# Substitutions in a nanobody against a mycobacterial anti-sigma factor antagonist

The target is an anti-sigma factor antagonist from Mycobacteriaceae.

Target sequence: MIPQRDDHTLVLQVTGDLDVLTAPTLATHLDIGLTGGPSVLIVDLTEVDFLSSAGISVLVETHRLTERADISLRVVADSPATSRPIRLMNVDEIIDLYPSMDEALRGR

The binder is a nanobody of 113 residues.

Starting sequence: QVQLQESGGGLVQPGGSLRLSCAASGTDWLHNIHGWYRQAPGKERELVASIEESHMYFYAESVEGRFTISRDNVKNTLYLQMNSLKPEDTAMYYCRDSNTISWGQGTQVTVSS

This is the structural model for those sequences.
């Protein structure tokens, strides 16, 4: 029997601050998510209080990795602390942002 | 080197519950990211849930609201509480931390319809 990849969605829930001190932990978690075999990886930033450029850089690198792995990366962000800095850095041009978990689950 | 031993699997009816345990031996427990994975026949191994000492949690959408991952840092034990079990949860379940290179034996969960 040959194992086949199933459609399944992994969700990473993040709370608190994503800054230079916590961005490495985010990167480690996203590496774990990539090896977990999903077809969709959702990063839920709903409870994030602060998102620095260090955190955004991790998301950008993760996007490049998910594209090579044929994994759909979706980010839930709809707050001044999260979606605004992402849009100011024009990262929303390459990363799919969703205003809610319901919309992220449906995808595009 | 950390060694992990899974236990707690079994045969259960749909709607039932099981609690899986993963006992660790080793010195670096608190700083590791721990996860539960499962593999059903004919499918790839998939991450079910993970936990770390901070405020980041993975879960598979398919188990949301039904499975709860936790750990006891005094006993160096990782748990997976599985409620409202469905036949599609039938799989071999494995625990792993961020430093484990190989998979263990796993513990079988069978949910018969």
């Amino acid at each position: 029997m040959i194992p086949q990849r199933d459609d399944h969605t992994l969700v990473l829930q993040v709370t608190g601050d994503l800054d230079v001190l916590t961005a490495p932990t985010l990167a480690t978690h996203l590496d774990i998510g990539l090896t977990g075999g999903p077809s969709v990886l959702i990063v839920d930033l709903t409870e994030v209080d602060f998102l620095s450029s260090a955190g955004i850089s991790v998301l950008v690198e993760t996007h490049r990795l998910t594209e090579r792995a044929d994994i759909s990366l979706r980010v839930v962000a709809d707050s001044p602390a999260t979606s605004r800095p992402i849009r100011l850095m024009n990262v929303d041009e390459i990363i799919d942002l969703y205003p809610s978990m319901d919309e992220a689950l449906r995808g595009r | 080197q950390v060694q992990l031993q899974e236990s707690g699997g079994g045969l259960v009816q749909p709607g039932g519950s099981l609690r899986l345990s993963c006992a660790a031996s080793g010195t670096d427990w608190l700083h590791n990211i721990h996860g539960w994975y499962r593999q059903a026949p004919g499918k790839e191994r998939e991450l079910v849930a993970s936990i770390e000492e901070s405020h980041m949690y993975f879960y598979a959408e398919s188990v949301e609201g039904r499975f709860t991952i936790s750990r006891d840092n005094v006993k160096n034990t990782l748990y997976l509480q599985m409620n409202s079990l469905k036949p599609e949860d039938t799989a071999m379940y494995y625990c792993r931390d961020s430093n484990t290179i190989s998979w263990g034996q796993g513990t079988q969960v069978t949910v018969s319809s």

The site consists mainly of a target strand, T9 to T15, and a neighbouring helix bearing T25, L26, T28, H29 and I32. Numbering is sequential along each chain and follows no antibody scheme. All structures and outcomes here come from computation, and none was measured by experiment.

In the starting design, binder H55, Y57 and Y59 of CDR2 and framework E61 pair with target T15, Q13, V11 and T9, respectively, through backbone hydrogen bonds. Binder M56 and F58 reach both strand and helix, while binder I33 and E52 rest on the helix.

## S54E, M56F and F58L

Introduced together into CDR2, S54E, M56F and F58L are a predicted improvement for binding. Binder M56 lies against target V14, T25, L26 and H29, and the phenylalanine ring keeps these partners while adding L18. Leucine at 58 retains target L10, L12 and H29 but gives up V11, G33 and L41. Position 54, previously without a steady partner, now grazes target T15, and binder E64 gains a hydrogen bond to target Q13.

Redistributing hydrophobic bulk may improve the fit between strand and helix, although no single substitution can take the credit. All three are carried forward.

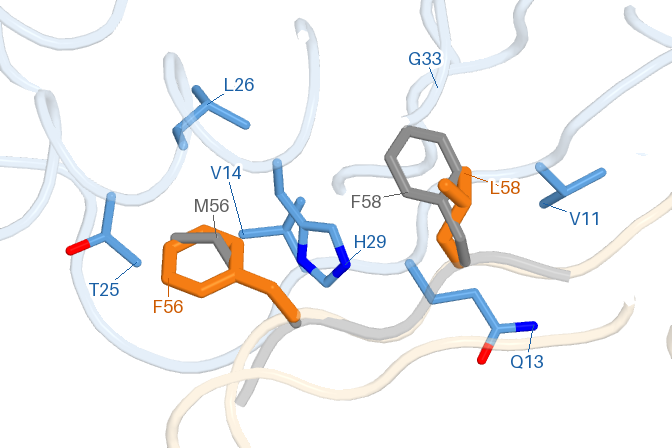
M56F and F58L, with old side chains in gray, new ones in orange, and target residues including V14, L26 and H29 in blue. The close-ups each come from a single predicted structure, whose polar contacts are dashed; the text counts only contacts that most of the models share.

## Y59D

In terms of predicted binding, Y59D makes the nanobody far inferior to the best design so far. Binder Y59 bonds to the backbone of target V11 and lies against Q13, whereas the aspartate variant has no reliable placement on the target. A short, charged residue that favors strands poorly may undermine this pairing. Tyrosine stays.

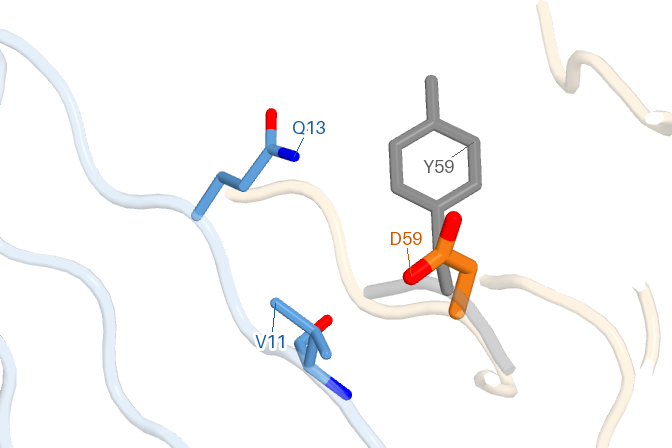
Y59D beside target V11 and Q13.

## E52S

The E52S variant is classed as affinity-enhancing in the predictions. The binder's glutamate rests against target T25 and H29, and serine replaces that packing with a hydrogen bond to H29. Either the new bond or the smaller size could account for the gain. E52S is carried forward.

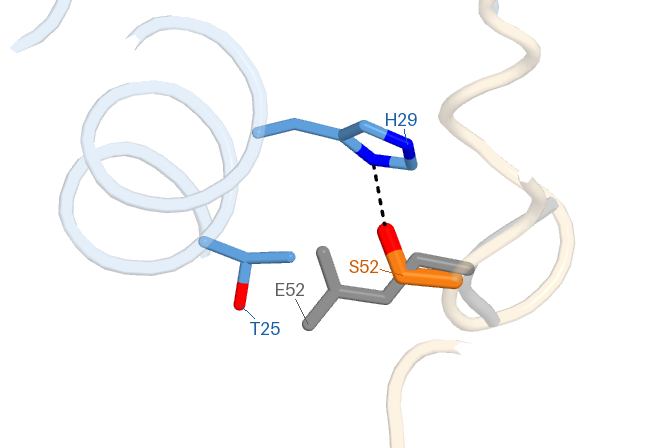
E52S beside target T25 and H29.

## S52D, Y57M and L58H

The binder bearing S52D, Y57M and L58H is predicted to fall far short of the best design so far. Beforehand, binder S52 bonds to target H29, Y57 pairs with target Q13, and L58 touches target L12 and H29. Afterwards, no dependable bound arrangement emerges. A charge beside the helix or a polar ring at a hydrophobic contact could be costly, but the three effects cannot be separated. None is kept.

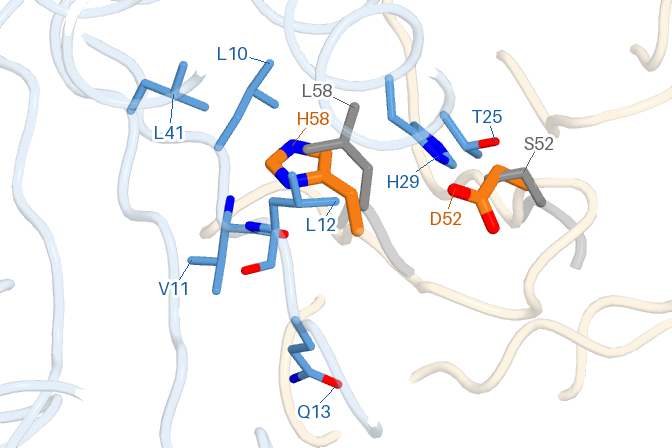
L58H and S52D laid onto the earlier design's pose, with target residues including L12, T25 and H29.

## S52A, Y57N and Y59W

With S52A, Y57N and Y59W, computed binding is about unchanged from the best design so far. Alanine touches target H29 without serine's hydrogen bond. Asparagine preserves the backbone bond to target Q13, and tryptophan preserves the one to V11 while adding packing there. Binder E64 loses its bond to target Q13.

Backbone pairing can evidently survive some changes of side chain, though gains and losses may cancel here. The variant is not adopted.

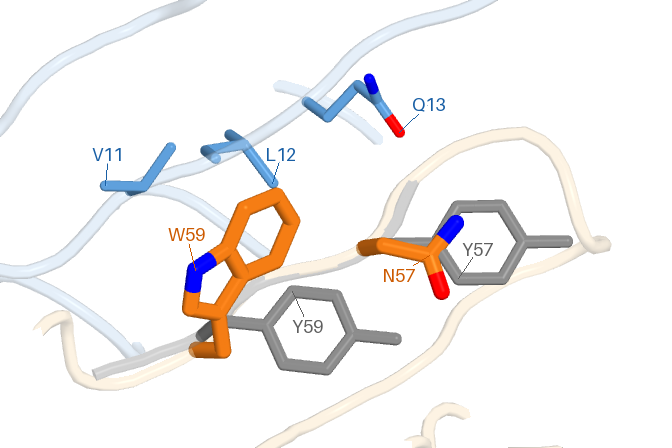
Y59W and Y57N along target V11, L12 and Q13.

## S50H

Under S50H, the interface is expected to become weaker. In the best design so far, binder S50 both touches target H29 and hydrogen-bonds to it. Histidine contacts target I32 instead, and binder L58 also loses its hold on H29. The larger ring probably cannot occupy the serine's place and disturbs its neighbours. Serine stays.

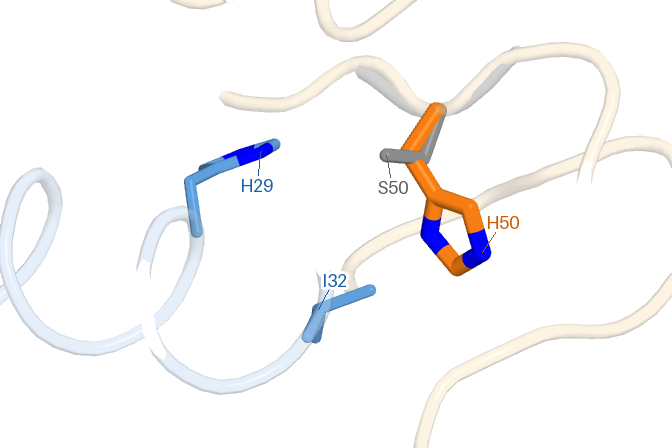
S50H near target H29 and I32.

## L58Y

Introduced into this binder, L58Y is a large predicted setback for binding. Leucine sits against target L12 and H29, but with tyrosine the complex cannot be modelled with confidence. Since the starting design accommodates phenylalanine here, the ring alone is an unlikely explanation. The added hydroxyl, or crowding alongside binder F56, may be the difficulty. Leucine is retained.

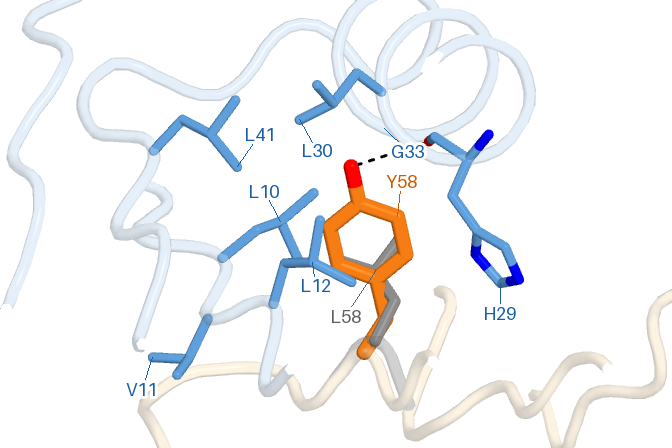
L58Y among target residues including L12, H29, L30 and L41.

## S52T

For binding the target, S52T is predicted to make the nanobody inferior to the best design so far. Threonine keeps serine's hydrogen bond to target H29 and adds packing against T25 and H29. Because the bond survives, the extra methyl group is the likely burden, suggesting that space beside the helix is tight. Serine remains.

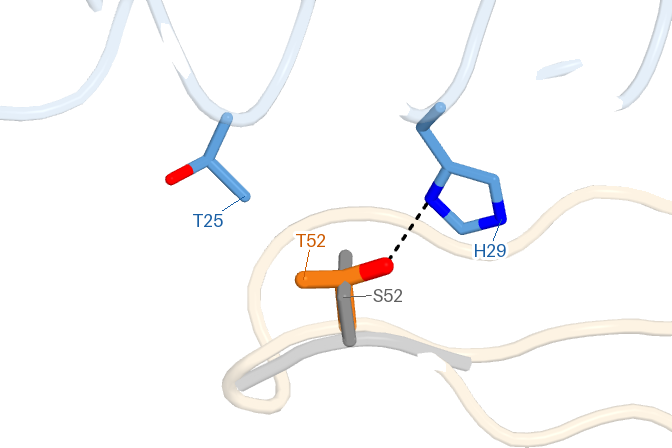
S52T next to target T25 and H29.

## L58K

The predictions class L58K as strongly affinity-reducing. In place of leucine's fit against target L12 and H29, there is no trustworthy docked structure. Lysine would bring a charge into largely hydrophobic surroundings, where shedding its water is presumably expensive. The substitution is discarded.

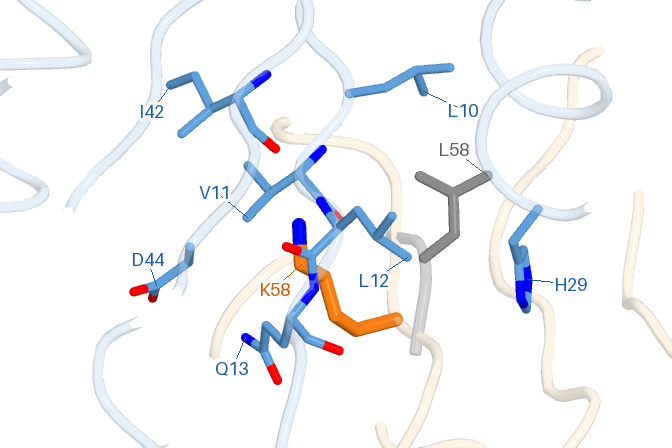
L58K laid onto the earlier design's pose, with target residues including L10, L12 and H29.

## I33T

The binder bearing I33T performs like the best design so far in predicted binding. In CDR1, isoleucine touches target T28, H29 and I32. Threonine keeps only I32, which binder L58 now also reaches. The lost contacts may contribute little, or the new one may compensate. Isoleucine is kept.

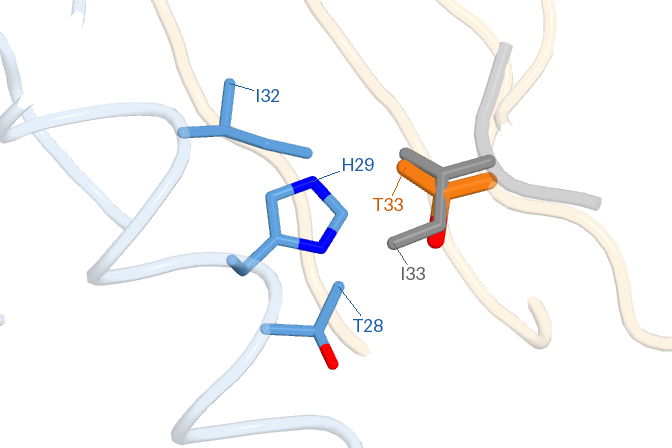
I33T facing target T28, H29 and I32.

## I33P, S52V and F56D

With I33P, S52V and F56D, modelled binding deteriorates sharply relative to the best design so far. The original residues all contact target H29, and binder F56 also spans target V14, L18, T25 and L26. The variant finds no convincing position on the target. Aspartate in that hydrophobic pocket is a plausible cause, but proline's backbone constraint and valine's branching could also contribute. All three are dropped.

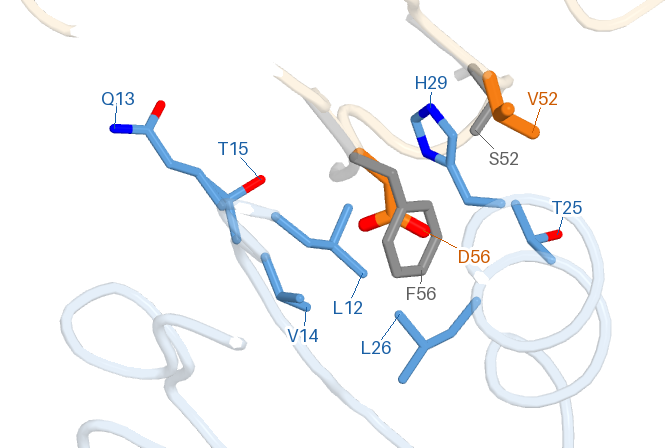
F56D and S52V with target residues including V14, T25, L26 and H29.

## S52A

Under S52A alone, the interface is expected to become neither stronger nor weaker. Alanine trades the hydrogen bond to target H29 for simple packing, and binder F56 picks up target T22. The bond therefore appears dispensable, and the earlier benefit of E52S more likely reflects smaller size. Serine stays in the design.

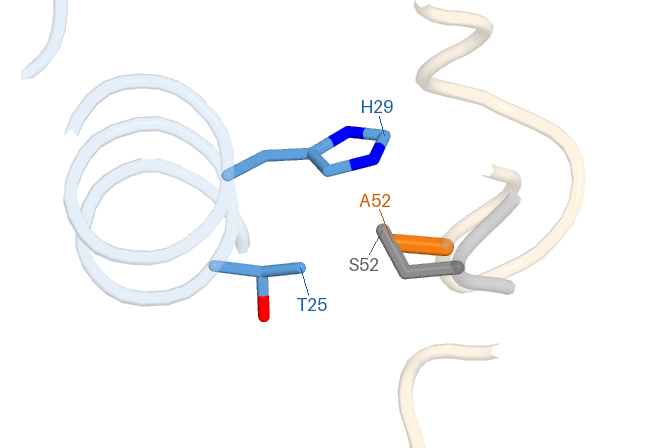
S52A beside target T25 and H29.

## F56W

Introduced into this binder, F56W is a major setback for predicted binding. Tryptophan keeps phenylalanine's packing with target V14, L18, L26 and H29, adds L12, and hydrogen-bonds to T25 and the backbone of T22. Nearby, binder S52 loses its bond to target H29, and binder H55 acquires new partners.

These richer contacts do not explain the result. One possibility is that the larger ring fits only by straining the loop. Phenylalanine is retained.

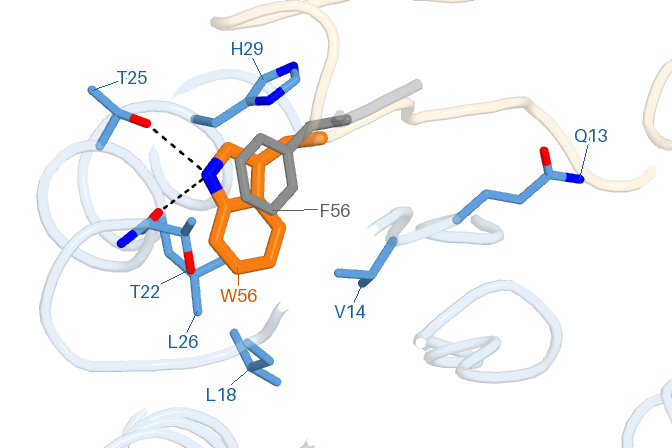
F56W among target residues including V14, L18, T22 and T25.

## S98H

In terms of predicted binding, S98H makes the nanobody superior to the best design so far. Binder S98, in CDR3, has no lasting contact with the target, whereas histidine reaches I32 on the target helix. The ring probably extends the interface by covering more of this hydrophobic side chain. S98H is carried forward.

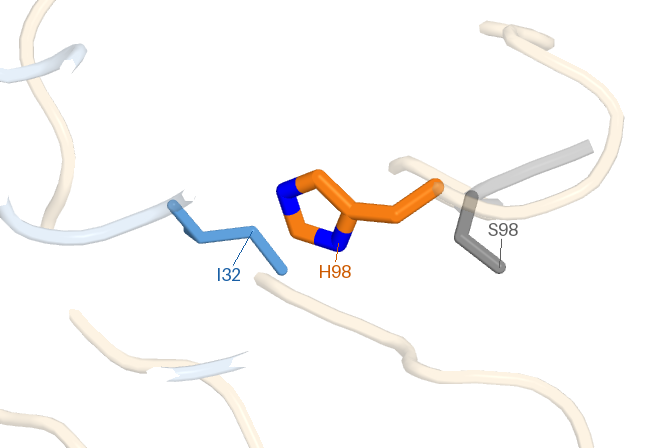
S98H beside target I32.

## L58Y in the presence of H98

On this new background, L58Y is classed as strongly affinity-reducing by the predictions. Leucine contacts target L12, H29 and I32. Tyrosine loses I32, spreads to V11, L30, G33 and L41, and hydrogen-bonds to the target backbone at H29 and L30. Meanwhile, binder H55 loses a hydrogen bond to target T15. Accommodating the longer, polar side chain may cost more than its new contacts return. Leucine stays.

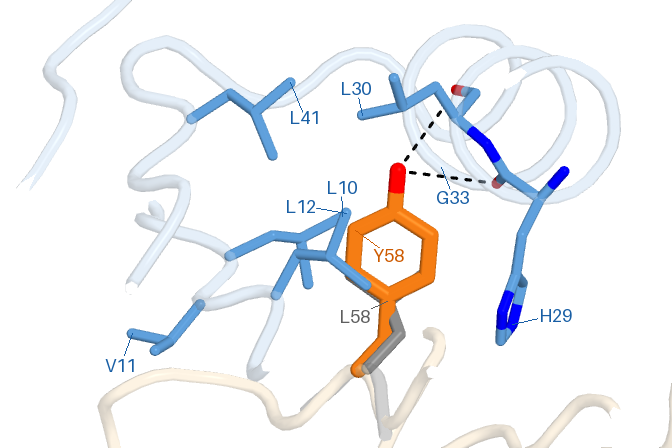
L58Y with target residues including V11, H29, L30 and G33.

## L58P

The binder bearing L58P is predicted to underperform the best design so far by a wide margin. Proline still touches target L12 and H29 but no longer I32. Along the strand, binder H55 loses a bond to target T15, Y59 its packing against target Q13, and E64 its bond to that same residue. Proline's constrained backbone plausibly distorts the paired segment of CDR2. It is not kept.

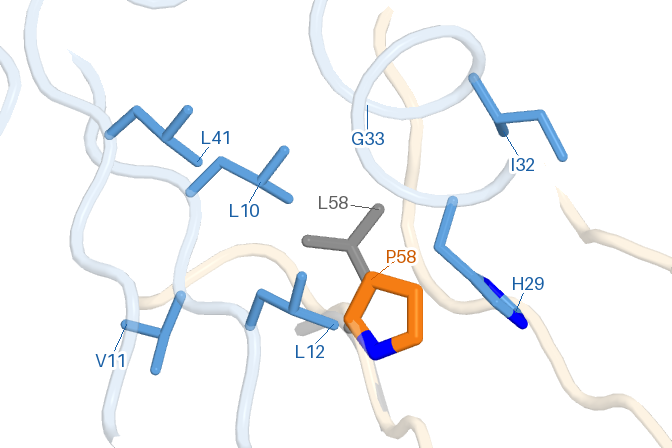
L58P near target residues including L12, H29 and I32.

## S52Q

With S52Q, computed binding deteriorates relative to the best design so far. Glutamine loses serine's hydrogen bond to target H29 and lies against T25 and H29, much as the original glutamate does. Since glutamine is neutral, this again points to size more than charge. Serine is retained.

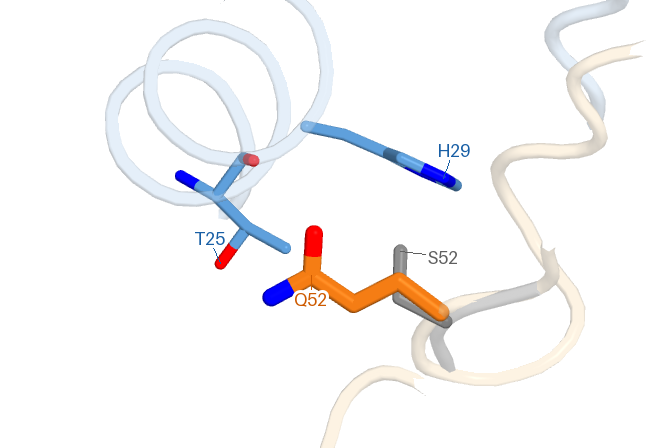
S52Q next to target T25 and H29.

## The final design

The best design overall carries E52S, S54E, M56F, F58L and S98H. It is predicted to bind far better than the starting nanobody, and its interface is modelled with confidence.

Final sequence: QVQLQESGGGLVQPGGSLRLSCAASGTDWLHNIHGWYRQAPGKERELVASISEEHFYLYAESVEGRFTISRDNVKNTLYLQMNSLKPEDTAMYYCRDHNTISWGQGTQVTVSS

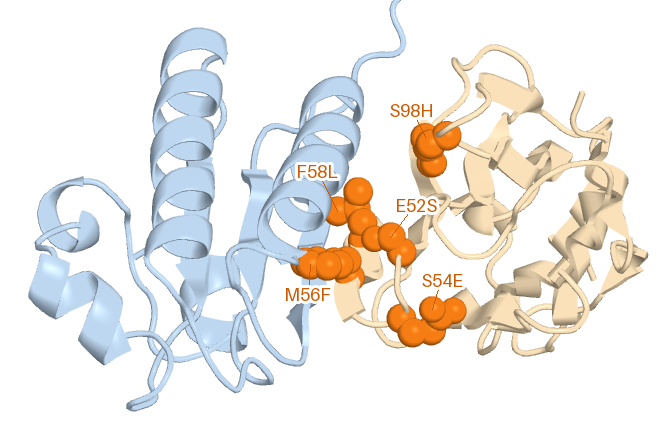
The final complex, with the target in pale blue, the binder in pale orange and side chains that differ from the start as orange spheres.

## What this target wants from a binder

The predictions favor a binder that pairs its backbone with the target strand through positions 55, 57, 59 and 61, and places well-sized hydrophobic side chains between that strand and the helix. The preferred combination is phenylalanine at 56, against target V14, L18 and L26, and leucine at 58, against target L12 and H29. An aromatic residue suits binder position 59.

Facing target H29, the predictions favor small residues: serine at binder position 50, and serine or alanine at 52. Histidine at 98 adds a useful contact with target I32, while position 33 accepts either isoleucine or threonine.

They disfavor branched or longer side chains at 52, histidine at 50, tryptophan at 56, aspartate at 59, and tyrosine, lysine or proline at 58. At the centre of this site, fit appears to matter more than additional contacts.